User: How can a binder grip a surface where greasy strand residues lie among lysines and arginines, so that covering the nonpolar patches also means accommodating charge? The target is an HNH nuclease domain-containing protein from Priestia, possibly just one domain of it.

Target: MSKSNEMIRLAIRKGYTISENGEIVNPKGEVVKGTIIKVKNSSYKTFAISDKGMSRPVLVHRFVAYRKFGEVALEAECIKHLNSNSLDNHPNNIELGTYKDIYEIKKDNK

Starting minibinder: MTPLEIFREVFREALSRRPAARAMYEEFLRQGSPVGVYPEILAEEAARAESLEELLETAEELKEQVPLFPEQDRPALKALMEEIIRLLRER

Predicted starting complex, target first:
């Protein structure tokens, strides 16, 4: 069980939420601009929370999955983006999955 | 071995060779993971990778993006990424 999930739980306890536009909202009600990390075939949004005077990054897609599905999301092998757009973290686009599901999406021409 | 299995071994070895990075990552595990997003991204990309070369390309791209993080996190994150890349090249 990954201990990196503790920052997701902390973000919930601090009052971070998801707007109706799929954006991260801090406890003061402000939209949080995150950081986008780009790799060859994908992109990952992160946002930062403050904890004990330190900035703590949280992956947006994992935060949204946790809010949508609860603790079971932390046991999932991966988080799926239904429209294949990894920057679209709206809850309606997020599902729990396995790495086998990712292979099936890549081979959808069958 | 799959790229994901290789990454897991490489990550464990990299932490053992970089005491400062290991200490920082262990603190992150206890309190959360301020620099833990890179291991999570690498694991997800390794699960999708068709070859070790693709995983290595991802690790290089992440290393180039270390400046996106606060200055206090950069030395440990850079050192960890350098070790991961070196170990991946040895495989």

Advisor: Nonpolar side chains need a close fit, while charges need partners or access to water. Every structure and outcome here is predicted, and none is measured.

User: Binder E44 touches target Y44, hydrogen-bonds to H61 and forms a salt bridge with R62. What is the expected affinity change for E to D at position 44?

Advisor: A predicted decrease, so the starting design remains the current lead. Aspartate keeps those partners, but the binder shifts and its E45 gains a hydrogen bond to target S42. Reaching them with a shorter side chain may compromise this pose.

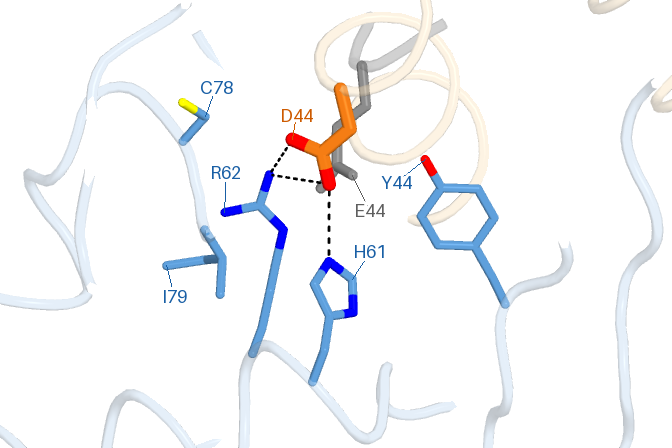
E to D at position 44 is shown near target Y44, H61 and R62, with the old side chain gray, the new orange and target residues blue. In every panel, a dashed line is a polar contact in that particular model; the discussion ignores those that don't recur across predictions.

User: Binder L29 has no steady partner, while R48 hydrogen-bonds to target Y44 and K106 and touches I102. What is your best estimate for L to Q at position 29 with R to Q at position 48?

Advisor: Binding weakens, by this estimate. In a shifted pose, binder Q29 grazes target M1, K3 and R56, and Q48 only brushes target Y44. Losing arginine's reach may matter, though neither replacement is isolated.

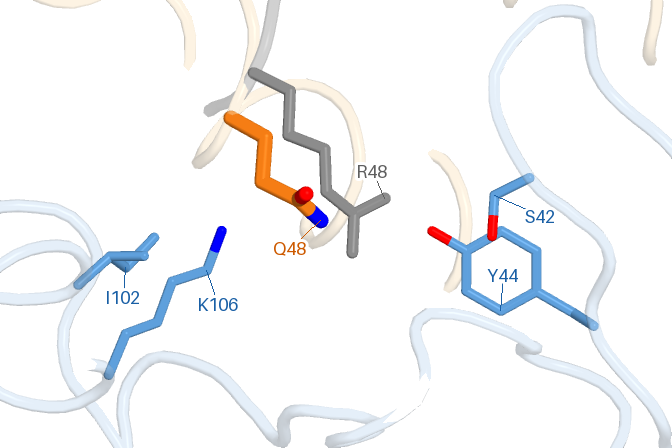
R to Q at position 48 is shown with target Y44, I102 and K106.

User: Consider Y to D at position 38 with E to K at position 61. The tyrosine rests on target I37; the glutamate touches V39 and K40, bonding to the latter's backbone. Does the pair raise, lower or preserve binding?

Advisor: It lowers predicted binding sharply, and no reliable pose emerges. Plausibly, aspartate suits the greasy target I37 poorly, or lysine repels target K40.

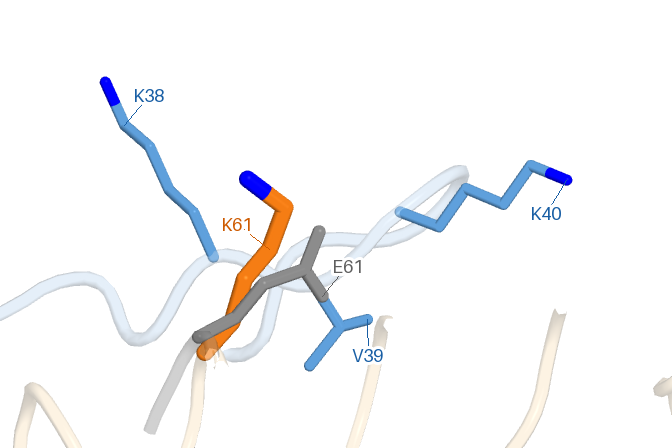
E to K at position 61 appears beside target K38, V39 and K40.

User: Binder G32, in a loop, grazes target E6, and T58, in helix 4, meets target V39. Should I expect a boost from G to F at position 32 with T to M at position 58?

Advisor: No, expect a steep decline. The binder cannot be placed with confidence. Both replacements add bulk, so crowding is possible, as is lost loop flexibility.

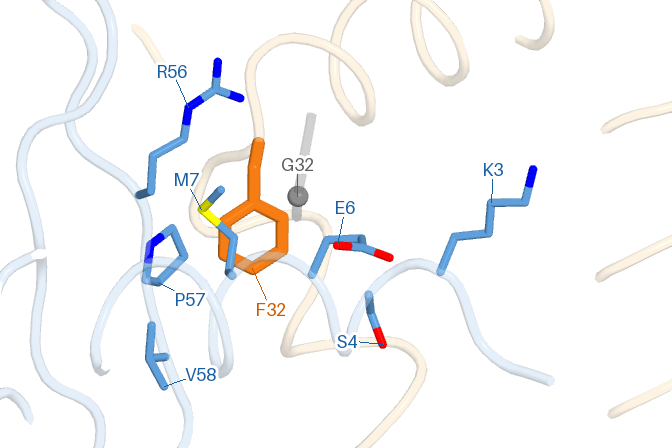
G to F at position 32 is laid onto the earlier pose, near target E6, M7 and R56.

User: Is L to P at position 29, the loop site lacking a steady partner, worth synthesizing for tighter binding?

Advisor: Likely yes: predicted binding improves, and this becomes the current lead. Proline only brushes target M7, and binder V37 loses target T46. The contacts don't explain the gain; proline may restrict the loop to a useful shape.

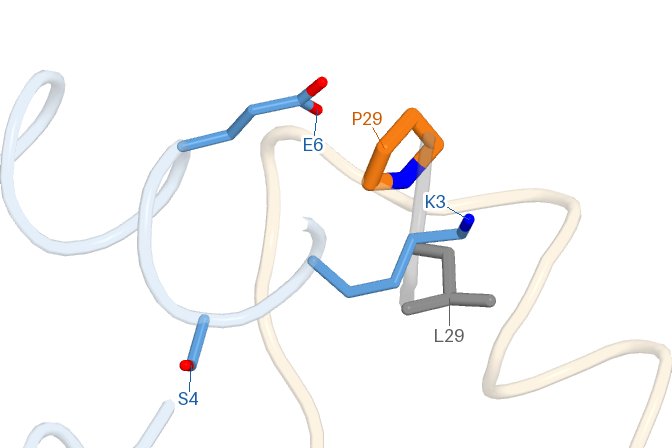
L to P at position 29 appears with target K3, S4 and E6.

User: Binder E26 grazes target K3, while E40 lies against target S4 and R62, making a hydrogen bond and a salt bridge. What change is expected from E to I at position 26 with E to D at position 40?

Advisor: None to speak of is predicted, so neither is kept. The isoleucine's backbone bonds to target K3, and aspartate retains both polar links, which may explain the tolerance.

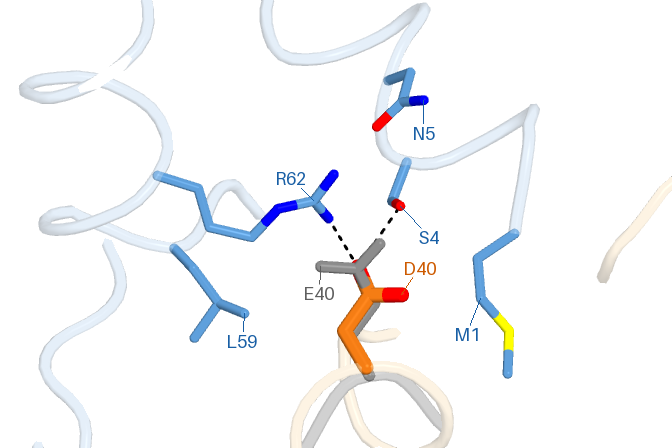
E to D at position 40 is shown among target S4, L59 and R62.

User: Binder Q31 only skims target R56. Would you estimate that Q to L at position 31 strengthens, weakens or preserves binding?

Advisor: Preserves it, by this estimate, and the current lead stands. Leucine skims target M54 and R56, probably burying too little surface to help.

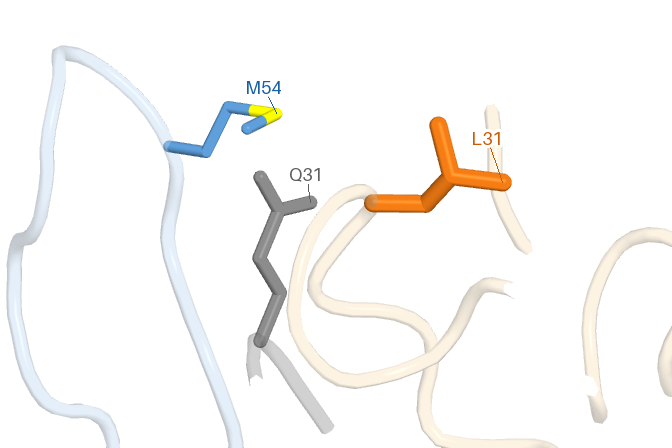
Q to L at position 31 appears near target M54, with the old binder laid onto the new pose.

User: Consider P to S at position 29 with P to Y at position 34. These prolines lightly touch target M7 and P57, respectively. Does binding rise, fall or hold?

Advisor: It is predicted to fall, although serine settles against target K3 and tyrosine against P57. Losing the prolines' backbone restraint may outweigh the added contact.

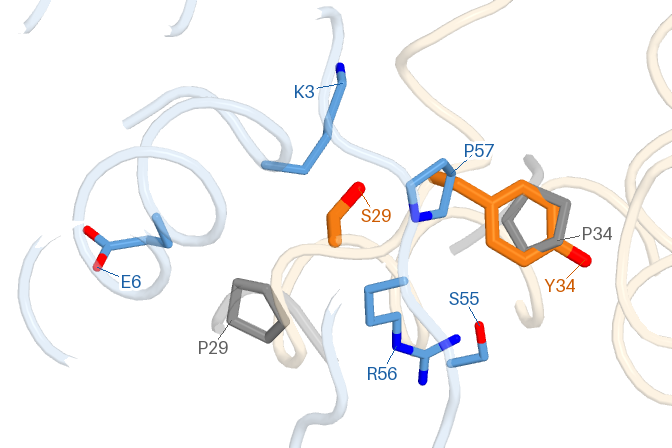
P to S at position 29 and P to Y at position 34 appear with target K3, R56 and P57.

User: Binder V37, in helix 3, sits against target P57 and L59. Should I expect V to G at position 37 to boost binding?

Advisor: No, expect a large decline. Glycine hardly reaches target L59, and binder Q65 loses target I37. Removing the side chain probably leaves a nonpolar gap and may loosen the helix.

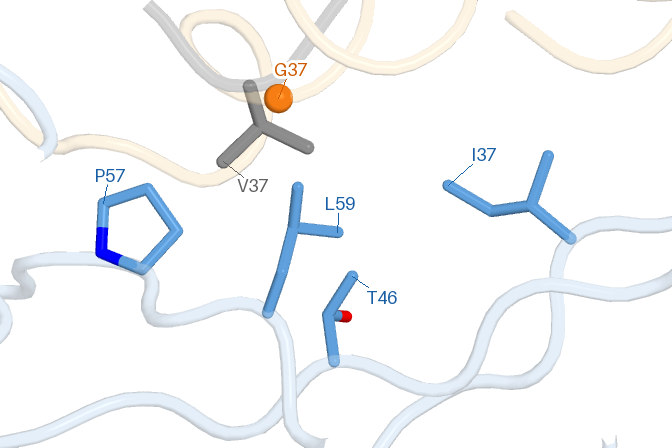
V to G at position 37 is shown with target I37, T46, P57 and L59.

User: Binder Q31 still skims target R56, and E44 engages target Y44, H61 and R62. Is Q to R at position 31 with E to D at position 44 worth making?

Advisor: Probably not; predicted binding looks unchanged. Arginine grazes target M54 and R56, and aspartate keeps only Y44. New hydrogen bonds, from binder R30's backbone to target R56 and binder E40 to target S2, may compensate.

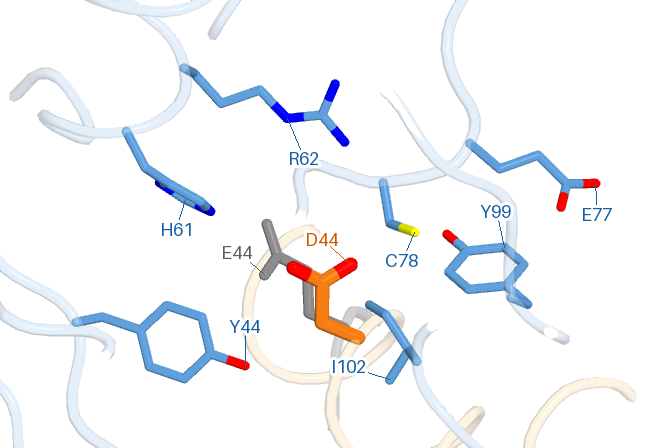
E to D at position 44 appears among target Y44, H61, R62 and I102.

User: Binder P29 brushes target M7. What affinity change is expected for P to Y at position 29?

Advisor: A large predicted decrease. Tyrosine lies against target K3, M7 and R56, and binder P34 gains target T35. However, binder Q65 and F69 lose target I37, and binder L68 loses target T35. As with serine, loop shape may count for more than local contact.

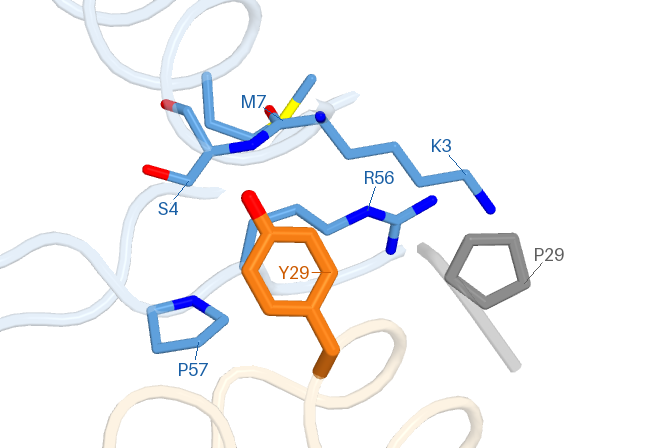
P to Y at position 29 appears near target K3, M7 and R56, with the old binder laid onto the new pose.

User: Binder R48 hydrogen-bonds to target Y44, and L68 rests on target T35. What is your estimate for R to K at position 48 with L to I at position 68?

Advisor: Binding is preserved, by this estimate, and neither is kept. Lysine meets target I102 and bonds through its backbone to K106, while isoleucine grazes T35 and I37. Binder Q65 and F69 lose target I37, so gains and losses may cancel.

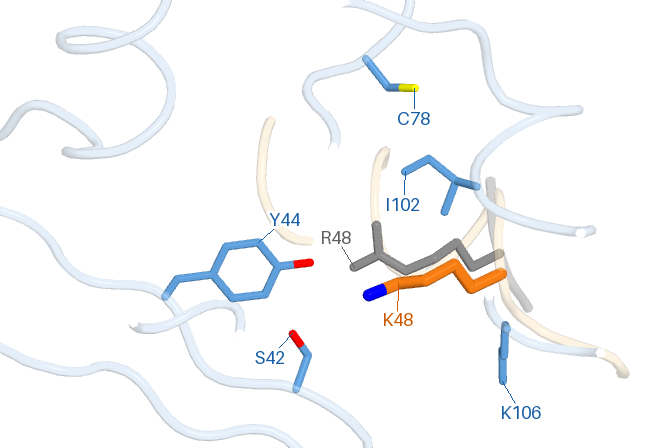
R to K at position 48 is shown with target Y44, I102 and K106.

User: Consider E to D at position 61, where glutamate touches target V39 and K40 and bonds to the K40 backbone. Does it raise, lower or preserve binding?

Advisor: It raises predicted binding, joining P29 in the current lead. Aspartate keeps target V39 and the backbone bond. The pose shifts, bringing binder F28, P29 and R30 against target R56, S4 and N5, while binder E40 and F69 lose packing on target S4 and I37. The shorter side chain may let the binder seat better.

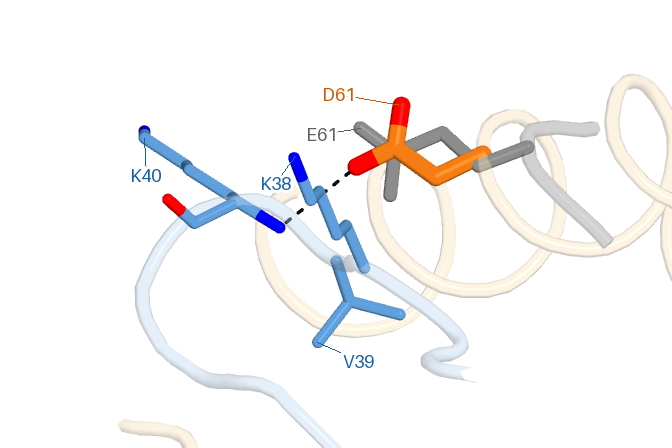
E to D at position 61 appears beside target K38, V39 and K40.

User: Binder R8, in helix 1, just reaches target Y99. Should I expect a boost from R to K at position 8?

Advisor: No, expect a decline. Lysine finds no steady partner, and the binder shifts, trading the loop's newly gained contacts for others. Arginine's longer reach may help hold the orientation, though its faint contact explains little.

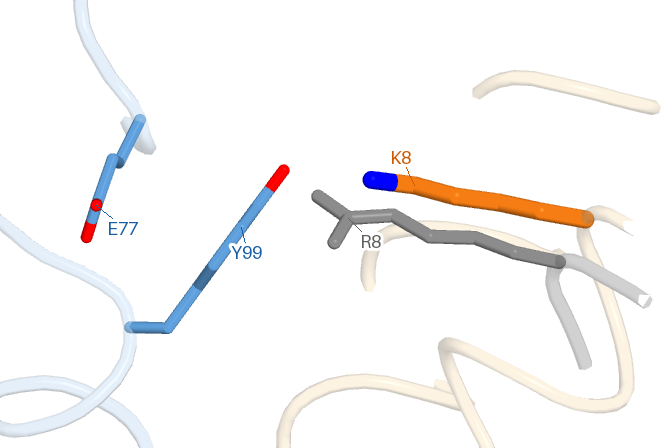
R to K at position 8 is shown near target E77 and Y99.

User: Binder Q31 now nestles against target I8, V58 and L59, bonding to the L59 backbone, while D61 holds target V39 and the K40 backbone. Is Q to S at position 31 with D to S at position 61 worth synthesizing?

Advisor: No, it is predicted to bind far worse. The pose moves, with binder S31 grazing target M54 and S55, and binder S61 bonding to target K38's backbone. Serine may be too short to maintain either anchor, but the two effects cannot be separated.

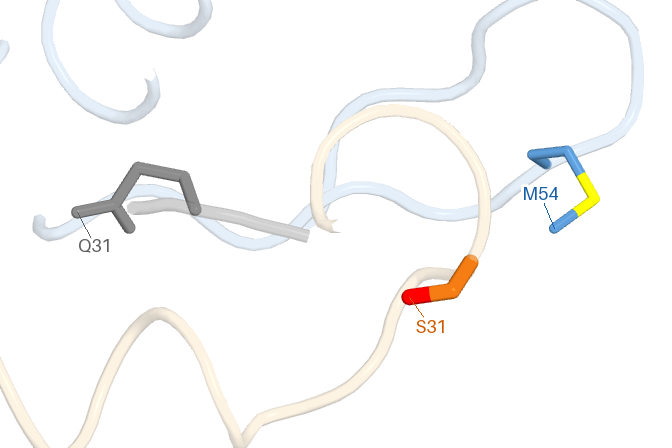
Q to S at position 31 appears near target M54, with the old binder laid onto the new pose.

User: Binder E44 engages target Y44, H61 and R62, and A47 touches target Y99. What change is expected from E to Q at position 44 with A to T at position 47?

Advisor: Essentially none is predicted, so the current lead stays. Glutamine moves to target I102, and threonine keeps Y99. New hydrogen bonds, from binder G32 to target R56 and binder R48 to target S42, may offset the lost salt bridge.

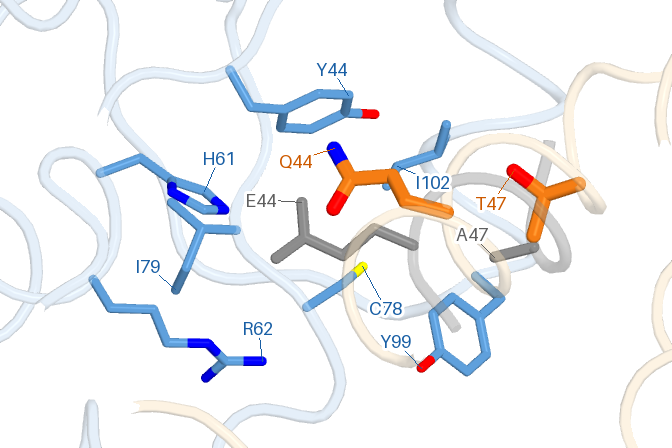
E to Q at position 44 and A to T at position 47 appear with target R62, Y99 and I102.

User: Binder P39, in helix 3, has no steady partner, and T58 meets target V39. What is your estimate for P to R at position 39 with T to V at position 58?

Advisor: Binding strengthens, by this estimate, and both enter the current lead. Arginine brushes target Y99, and valine keeps V39. Binder E27 and F28 gain target K3, though some other loop contacts fade. Valine may suit its nonpolar neighbour better, or removing proline may steady the helix; neither earns sole credit.

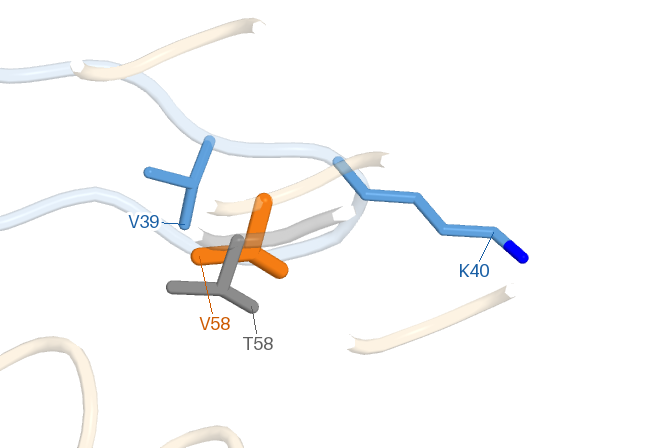
T to V at position 58 is shown beside target V39 and K40.

User: Which design is best overall?

Advisor: The one combining L to P at position 29, P to R at position 39, T to V at position 58 and E to D at position 61. It is predicted to bind far better than the start, with a confidently modelled interface.

Final sequence: MTPLEIFREVFREALSRRPAARAMYEEFPRQGSPVGVYREILAEEAARAESLEELLEVAEDLKEQVPLFPEQDRPALKALMEEIIRLLRER

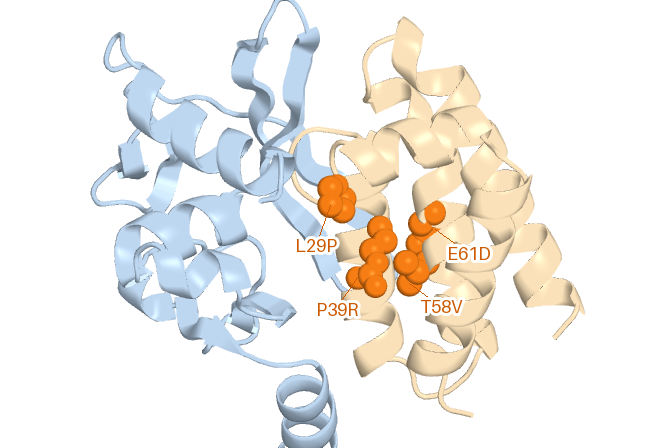
The whole final complex shows the target pale blue and the binder pale orange, with side chains that differ from the start as orange spheres.

User: What does this target want from a binder?

Advisor: The predictions favor nonpolar cover for its strands: binder V37 on target P57 and L59, binder Y38, I41 and F69 on target I37, and binder V58 and L62 on target V39. Polar anchors accompany these, with a short acid at position 61 and glutamine at 31 bonding to the target backbone, and binder E27, E40 and E57 pairing with target K3, R62 and K40.

They also favor proline at binder position 29, arginine at 8, which ends up paired with target E77, and a long basic side chain at 48. Position 44 tolerates change in some combinations. They argue against glycine at 37 and tyrosine at 29. Less certainly, since these come in pairs, they disfavor aspartate at 38 with lysine at 61, added bulk at 32 and 58, and serines at 31 and 61.